# Shaping a minibinder around a loop tyrosine

A tyrosine sits in a loop of the target, with a lysine and an arginine nearby and a leucine-rich helix alongside. The target is an integration host factor-like helix-two turn-helix domain-containing protein from an Actinomycetes bacterium, and an 81-residue minibinder meets it with helices 1 and 3. All structures and binding effects here are computed, not measured in a laboratory.

Target sequence: MSPALLTELRHEIASLCRQIASGQRSFVSLISLSESSRTAAESYVYVVKALEAEPRIGKVRARRIMTDIGIAERCNIGSLTAHQVEQLKAALHS

Starting binder: MFEEDVEKIEKDFSVFLAKNIPLANANGGELSPKDMKRYNKDRKKFKKRVDKLIKKYPDEREDAEELFDLMQFLPKMTIFN

Co-folded model of the target and the binder:
Amino acid sequence: MSPALLTELRHEIASLCRQIASGQRSFVSLISLSESSRTAAESYVYVVKALEAEPRIGKVRARRIMTDIGIAERCNIGSLTAHQVEQLKAALHS
Amino acid sequence: MFEEDVEKIEKDFSVFLAKNIPLANANGGELSPKDMKRYNKDRKKFKKRVDKLIKKYPDEREDAEELFDLMQFLPKMTIFN
């Protein structure tokens, strides 16, 4: 794979976060994907980065949610356990 | 500029990874223990470059840390099973 692979992955992650920020996608839909359904960008994006992109959440609330659940700052979406996914969904419904 | 420095690191890492893909393919899809040990030693040089990037652009720390994490994860898609 030529020099574009890492660059492409970083650009796809940024695009994903912009889609969440614009409302084209939701954080909940992202974390609900099965492992086989995710692209590399959907797996490797940091949980906090995708969560803070959500309208009406932002940086402060995103980090509070992460701390309350016990999810590490550099945890990516693909590393979430099923229990953590359910905890995130519950936090976002309230 | 930050993005220019990132692109240089990305290009160098891609060349580095590409040198290891044939070794993994010759060994059944993943690097041998010997080649893995050498790969990990050489990859640490990229950690030092990312650390310098963070010092040069402290406001870009999160993006620079993400870059290094992706360097750790990307090989699992190409040279590890």
């Amino acid at each position: 794979m030529s020099p574009a692979l890492l660059t492409e992955l970083r650009h796809e992650i940024a695009s994903l976060c912009r889609q969440i920020a614009s409302g084209q996608r939701s954080f909940v839909s992202l974390i609900s994907l099965s492992e086989s359904s995710r692209t590399a960008a959907e797996s490797y994006v940091y949980v906090v980065k995708a969560l803070e992109a959500e309208p009406r959440i932002g940086k402060v609330r995103a980090r509070r949610i992460m701390t309350d659940i016990g999810i590490a700052e550099r945890c990516n979406i693909g590393s979430l356990t099923a229990h953590q996914v359910e905890q995130l969904k519950a936090a976002l419904h309230s | 500029m930050f993005e220019e420095d990132v692109e240089k690191i990305e290009k160098d890492f891609s060349v580095f990874l590409a040198k290891n893909i044939p070794l993994a393919n010759a060994n059944g899809g993943e690097l041998s223990p010997k080649d893995m040990k050498r790969y990990n030693k050489d990859r640490k040089k990229f950690k030092k470059r990312v650390d310098k990037l963070i010092k040069k652009y402290p406001d870009e720390r999160e993006d620079a840390e993400e870059l290094f994490d992706l360097m750790q994860f990307l090989p699992k898609m190409t040279i590890f099973n």

Each design makes substitutions in the best binder so far, the incumbent, and is compared with it.

## Helix 3 and the target's tyrosines

Which way does tyrosine in place of Phe73 shift affinity?

Result: Neither way; predicted affinity is about unchanged, and the incumbent stays. Both rings pack against the target's Tyr44. Tyrosine adds a hydrogen bond to the target's Asn76, with no evident benefit.

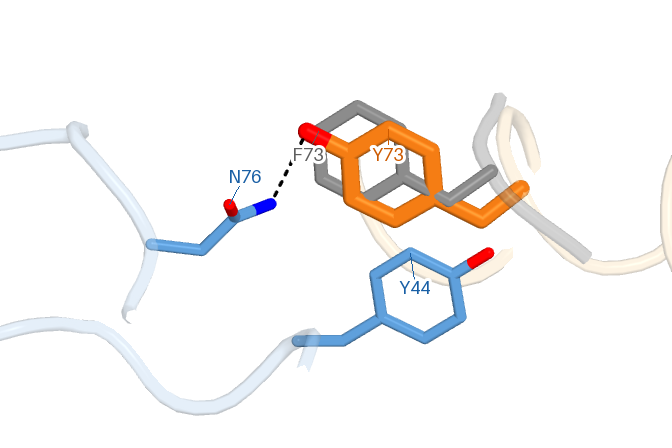
Tyrosine in place of Phe73 beside Tyr44 and Asn76, with the old side chain gray, the new one orange and target residues blue. Dashes in these pictures mark polar contacts in a single prediction; the text counts only contacts that most of the models share.

Would skipping isoleucine in place of Lys11, with arginine in place of Glu66, mean missing a better binder?

Result: No; predicted binding falls sharply, and no reliable pose emerges. Lys11 only grazes the target, but Glu66 lies against the target's Tyr46 and pairs with its Lys49. Arginine may repel that lysine, though neither substitution is tested alone.

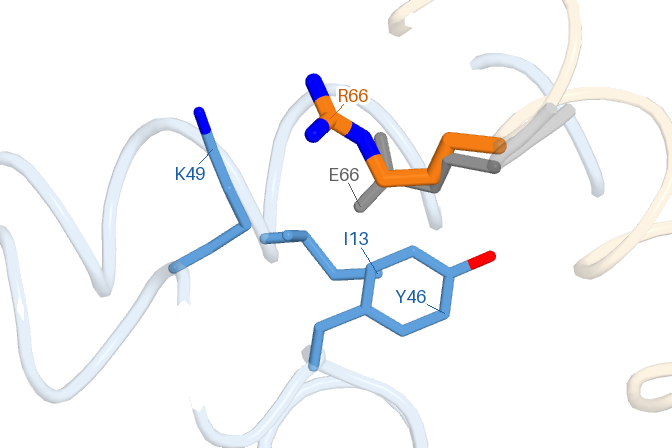
Arginine in place of Glu66, with the target's Ile13, Tyr46 and Lys49.

Is histidine in place of Asp63, with glutamine in place of Glu65, worth having?

Result: Probably not; binding is predicted to fall. Position 65 stays marginal, while the target's Lys49 loses its salt bridges to both Asp63 and the binder's Glu66, a plausible cause.

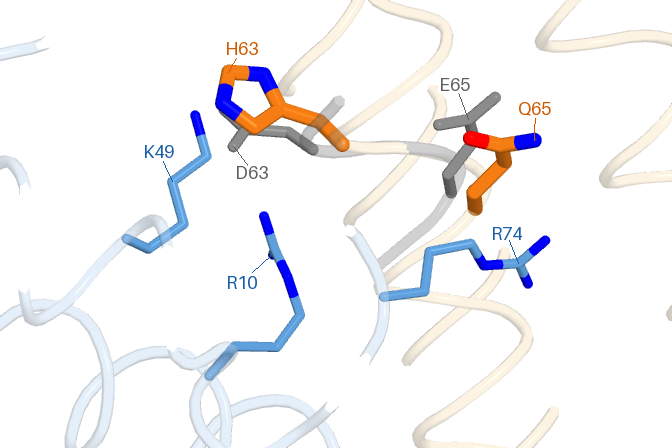
Histidine in place of Asp63 and glutamine in place of Glu65, with the target's Arg10, Lys49 and Arg74.

## Where the two first helices meet

Does alanine in place of Ser14 do anything to binding?

Result: Yes, it strengthens predicted binding and gives a new incumbent. Serine hydrogen-bonds to the backbone of the target's Pro3, whereas alanine makes no lasting contact. The contacts don't explain the gain; alanine's preference for helices might.

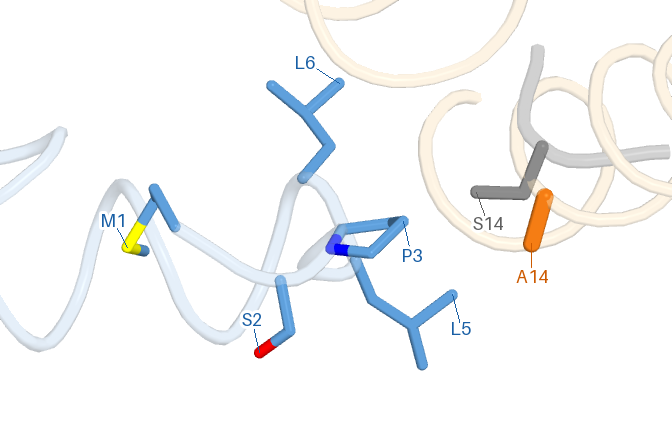
Alanine in place of Ser14, near the target's Pro3, Leu5 and Leu6.

With alanine in place of Val6 and phenylalanine in place of Leu67, which way does binding move?

Result: Steeply downward in the prediction, with no dependable pose. Val6 only brushes the target's Arg10, while Leu67 rests on the target's Leu6. The ring may crowd that spot, or the smaller alanine may loosen the binder.

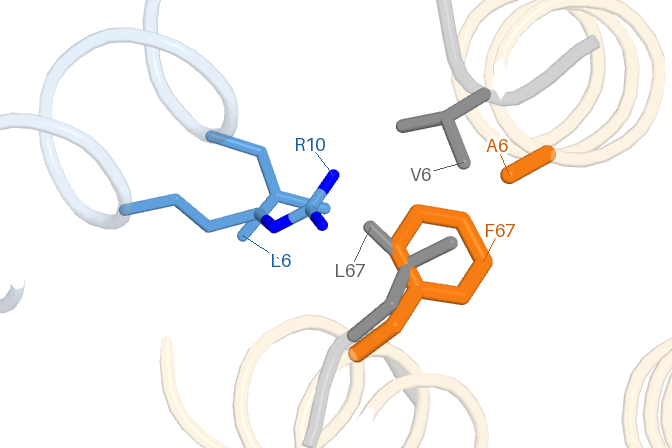
Alanine in place of Val6 and phenylalanine in place of Leu67, with the target's Leu6 and Arg10.

In which direction does aspartate in place of Glu3 shift affinity?

Result: Upward; predicted affinity rises, and this becomes the incumbent. The shorter acid gives up a salt bridge to the target's Arg10. That bridge seems dispensable, but the gain is unexplained.

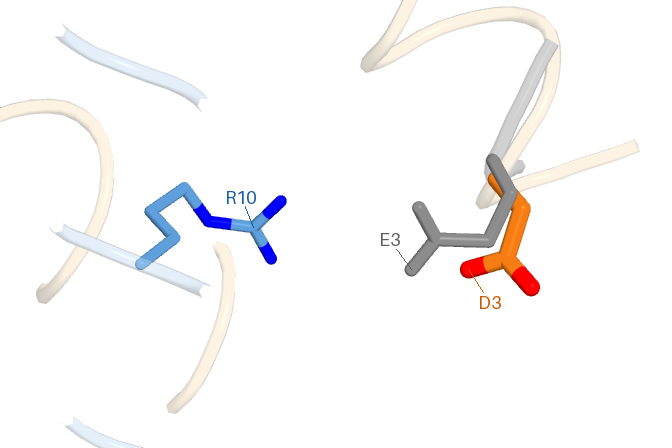
Aspartate in place of Glu3, with the target's Arg10.

Would passing over phenylalanine in place of Leu17, with aspartate in place of Glu66, forfeit a better binder?

Result: No; predicted binding declines badly. Position 17 loses its faint touch on the target's Leu5. Aspartate still meets the target's Tyr46 but, perhaps being too short, loses the backbone hydrogen bond there and the salt bridge to Lys49.

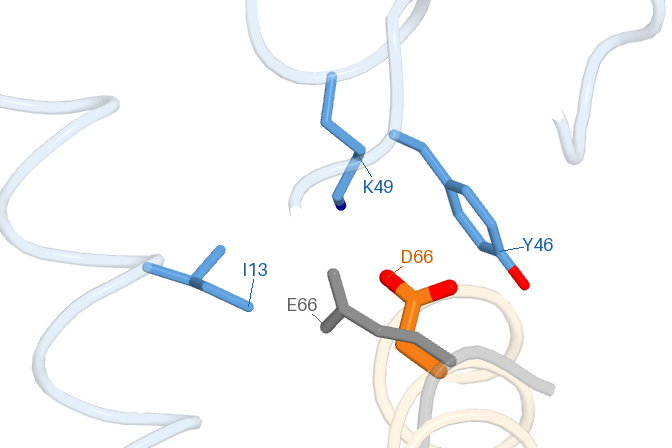
Aspartate in place of Glu66, with the target's Ile13, Tyr46 and Lys49.

Is isoleucine in place of Val6 worthwhile?

Result: Probably not; a large drop in binding is predicted. Either residue just skims the target's Arg10, and the binder's Leu74 slips off the target's Leu9. The contacts say little about why one extra carbon costs so much.

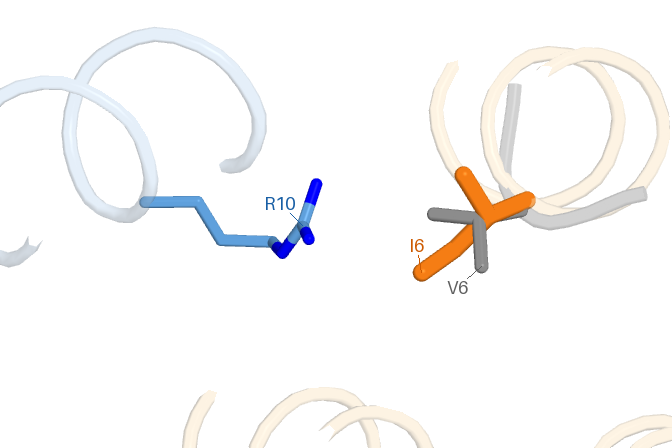
Isoleucine in place of Val6, with the target's Arg10.

## The Tyr46 loop and the helix beside it

Does leucine in place of Glu65, with glutamine in place of Glu66, affect binding?

Result: Yes, predicted binding strengthens, and both are carried forward. Leucine keeps contact with the target's Arg74 and adds packing and a backbone hydrogen bond at Tyr46. Glutamine gives up the salt bridge to the target's Lys49 but reaches Ile13 and bonds to Tyr46's backbone. Its amide can donate hydrogen bonds as glutamate cannot, which may help, though the credit is shared.

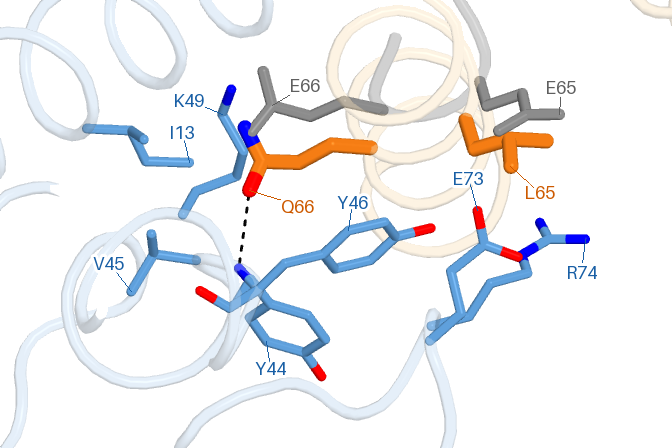
Leucine in place of Glu65 and glutamine in place of Glu66, with the target's Ile13, Tyr46, Lys49 and Arg74.

For arginine in place of Glu10, which way does binding go?

Result: Far downward in the prediction, leaving no trustworthy pose. The binder's glutamate packs on the target's Leu6, hydrogen-bonds to Thr7 and pairs with Arg10. Reversing its charge probably turns attraction into repulsion.

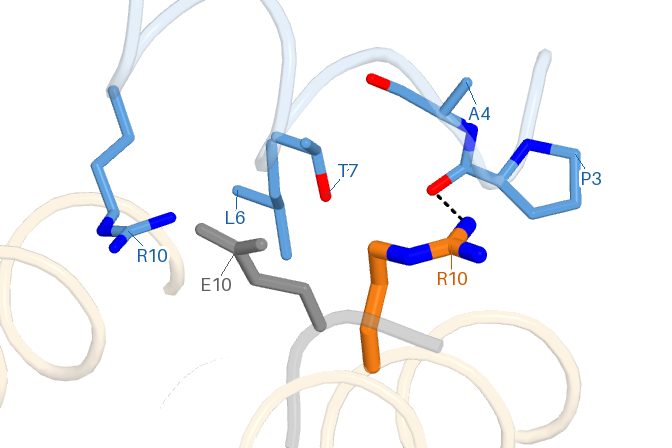
Arginine in place of the binder's Glu10, with the target's Leu6, Thr7 and Arg10.

How does asparagine in place of Leu70, with tyrosine in place of Phe73, shift affinity?

Result: Upward; the pair is predicted to bind better and joins the incumbent. Leucine touches the target's Leu6, Leu9, Ile13 and Tyr44; asparagine keeps only Leu9. Tyrosine holds the target's Tyr44 and bonds to Asn76, but leaves Leu9 and Ala40. The binder's Gln66 gains a bond to Tyr44's backbone, so a smaller residue at 70 may let the helix settle differently.

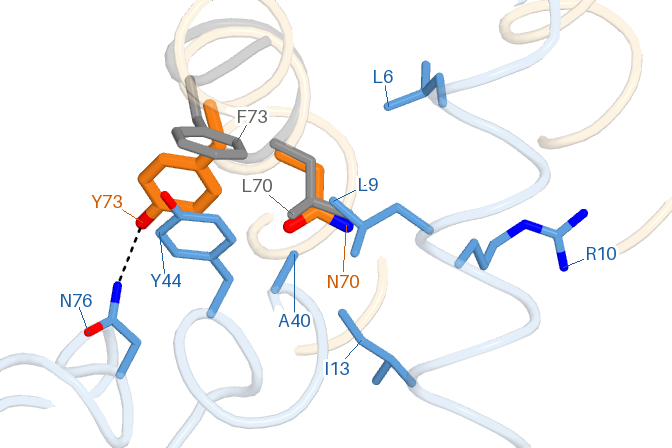
Asparagine in place of Leu70 and tyrosine in place of Phe73, with the target's Leu6, Leu9, Ile13, Tyr44 and Asn76.

## The two ends of helix 3

Would leaving out tyrosine in place of Thr78 mean missing a better binder?

Result: Not on this incumbent; predicted binding drops heavily. Unlike threonine, the ring reaches the target's Leu5, but binder helix 1 loses contacts with the target's Met1 and Pro3.

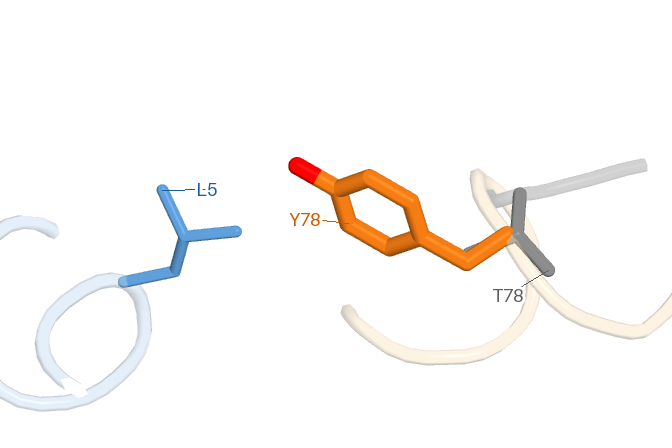
Tyrosine in place of Thr78 by the target's Leu5, with the old binder laid onto the new pose.

Is it worth combining isoleucine in place of Glu62, valine in place of Pro75 and tyrosine in place of Thr78?

Result: Probably, yes; a gain is predicted, and all three are kept. Glu62 pairs with the target's Arg63 but sits near its like-charged Glu73. Isoleucine removes both interactions and packs against the target's Tyr46, Val48 and Lys49. Valine, like proline, makes no lasting contact, though it may regularize the helix.

Tyr78 again reaches the target's Leu5, and helix 1 loses the same contacts, so that loss alone cannot explain the previous drop. The difference lies with position 62, position 75 or both.

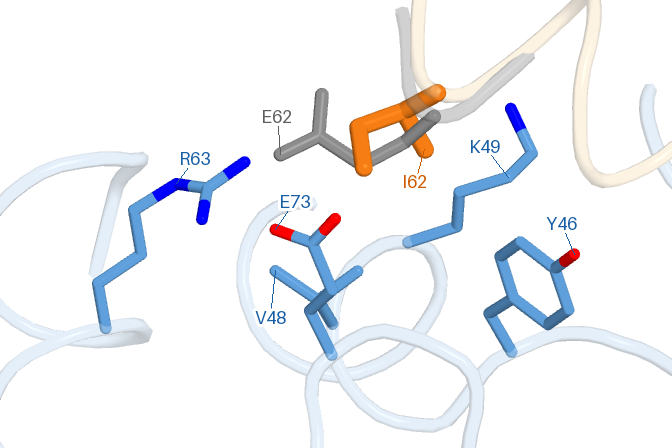
Isoleucine in place of Glu62, with the target's Tyr46, Val48, Lys49, Arg63 and Glu73.

## Around the target's Leu6, Arg10 and Tyr46

Does proline in place of Phe13, with serine in place of Gln66, change binding?

Result: Yes, it greatly weakens predicted binding. Proline nearly abandons the target's Leu6 and may kink helix 1. Serine retains only the target's Tyr46, losing Ile13, Val45, Lys49 and glutamine's side-chain bonds to the backbone. Either could be responsible.

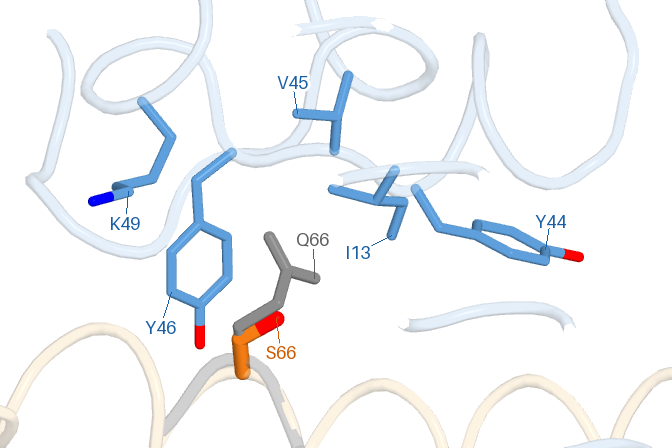
Serine in place of Gln66, with the target's Ile13, Tyr44, Val45, Tyr46 and Lys49.

With tryptophan in place of Phe68 and isoleucine in place of Met71, which way does binding move?

Result: Neither way appreciably in the prediction, so the incumbent stands. Both rings at 68 hardly reach the target's Arg74, and isoleucine covers the target's Leu6 as methionine does.

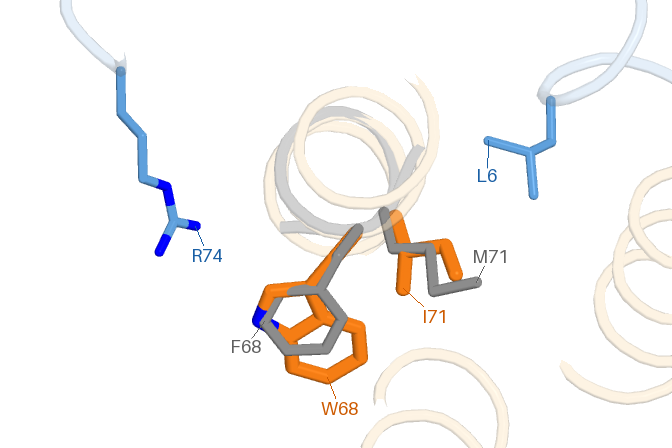
Tryptophan in place of Phe68 and isoleucine in place of Met71, with the target's Leu6 and Arg74.

Where do tryptophan in place of Val6 and tyrosine in place of Ile62 send affinity?

Result: Downward; predicted affinity drops a long way. Tryptophan, like valine, lies against the target's Arg10. Tyrosine reaches the target's Arg63 and hydrogen-bonds to Glu73, but both it and the binder's Gln66 leave Lys49. Either ring may be too bulky.

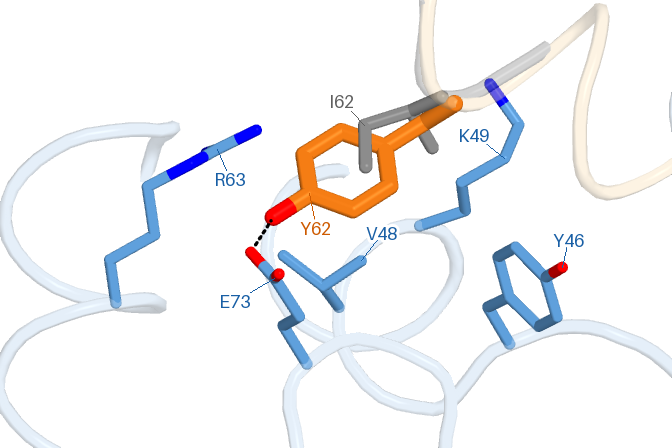
Tyrosine in place of Ile62, with the target's Tyr46, Val48, Lys49, Arg63 and Glu73.

Would skipping glutamate in place of both Ile62 and Asp69, with threonine in place of Tyr78, forfeit a better binder?

Result: No; predicted binding is much poorer. Glu62 trades its packing for a salt bridge to the target's Arg63, near like-charged Glu52. Glu69 bonds to the target's Asn76 but loses aspartate's hydrogen bond to Tyr46 and salt bridge to Arg74. Threonine scarcely reaches the target's Leu5. These losses cannot be separated.

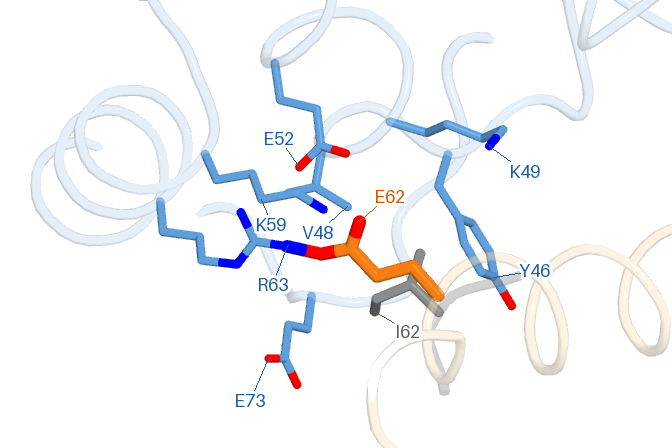
Glutamate in place of Ile62, with the target's Tyr46, Val48, Lys49, Glu52 and Arg63.

Is glutamate in place of both Gln66 and Asp69 worth it?

Result: Probably not; binding is predicted to fall. Glu66 restores the salt bridge to the target's Lys49 but loses Val45 and the bond to Tyr44's backbone. Glu69 again misses the target's Arg74, suggesting that the acid's length matters.

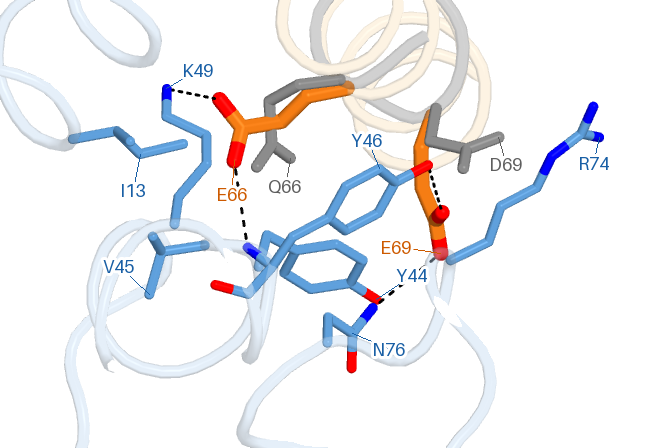
Glutamate in place of Gln66 and Asp69, with the target's Tyr44, Tyr46, Lys49, Arg74 and Asn76.

Does glutamine in place of Glu10, with leucine in place of Met71, do anything to binding?

Result: Yes, predicted binding weakens severely. Leucine still covers the target's Leu6. Glutamine keeps the hydrogen bond to the target's Thr7 but loses Arg10, which pairs with the binder's Asp3 instead. Given arginine's effect at this position, the missing negative charge is the likelier cause.

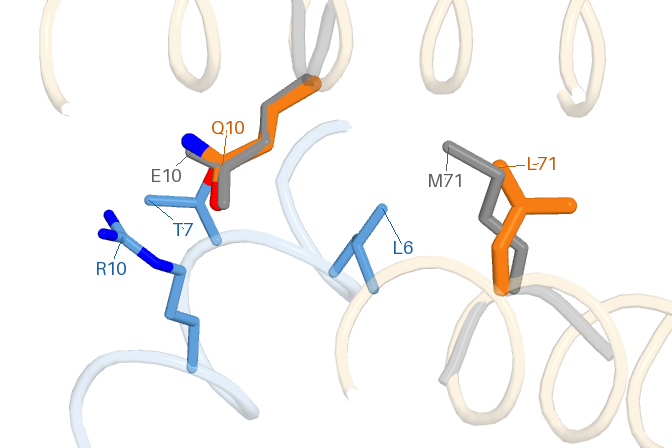
Glutamine in place of Glu10 and leucine in place of Met71, with the target's Leu6, Thr7 and Arg10.

## The whole interface

The best design overall is the one that introduces Ile62, Val75 and Tyr78, on top of Asp3, Ala14, Leu65, Gln66, Asn70 and Tyr73. It has a confidently modelled interface and is predicted to bind far better than the start.

Final binder: MFDEDVEKIEKDFAVFLAKNIPLANANGGELSPKDMKRYNKDRKKFKKRVDKLIKKYPDERIDALQLFDNMQYLVKMYIFN

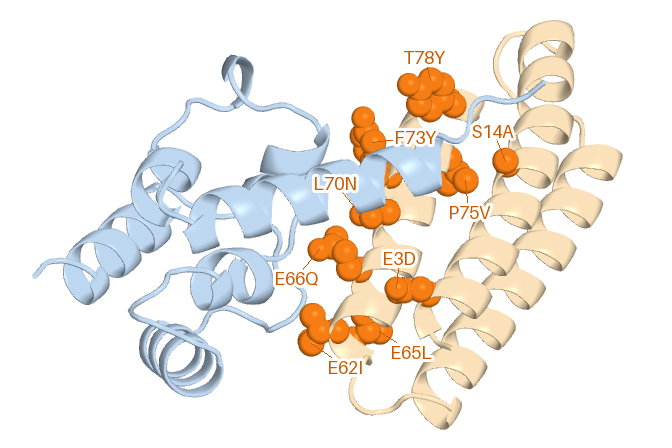
The final complex, with the target pale blue, the binder pale orange and side chains that differ from the start as orange spheres.

Around the target's Tyr46, the predictions favor aliphatic side chains at binder positions 62 and 65, glutamine at 66 to bond with the backbone, and aspartates at 63 and 69 to meet the target's Lys49 and Arg74. These preferences come from combined substitutions, so each is tentative.

Along the target's first helix, they favor glutamate at binder position 10, facing Thr7 and Arg10. The best design also covers the target's Leu6 with hydrophobic residues at 13, 67, 71 and 74, sets asparagine at 70 against Leu9, and lays an aromatic ring at 73 on Tyr44.

The predictions argue against removing the charge at binder position 10, replacing Val6, shortening or charging position 66, and adding Tyr78 without its companion substitutions. More contact is not always favored: Ala14 and Asp3 each improve predicted binding while touching the target less.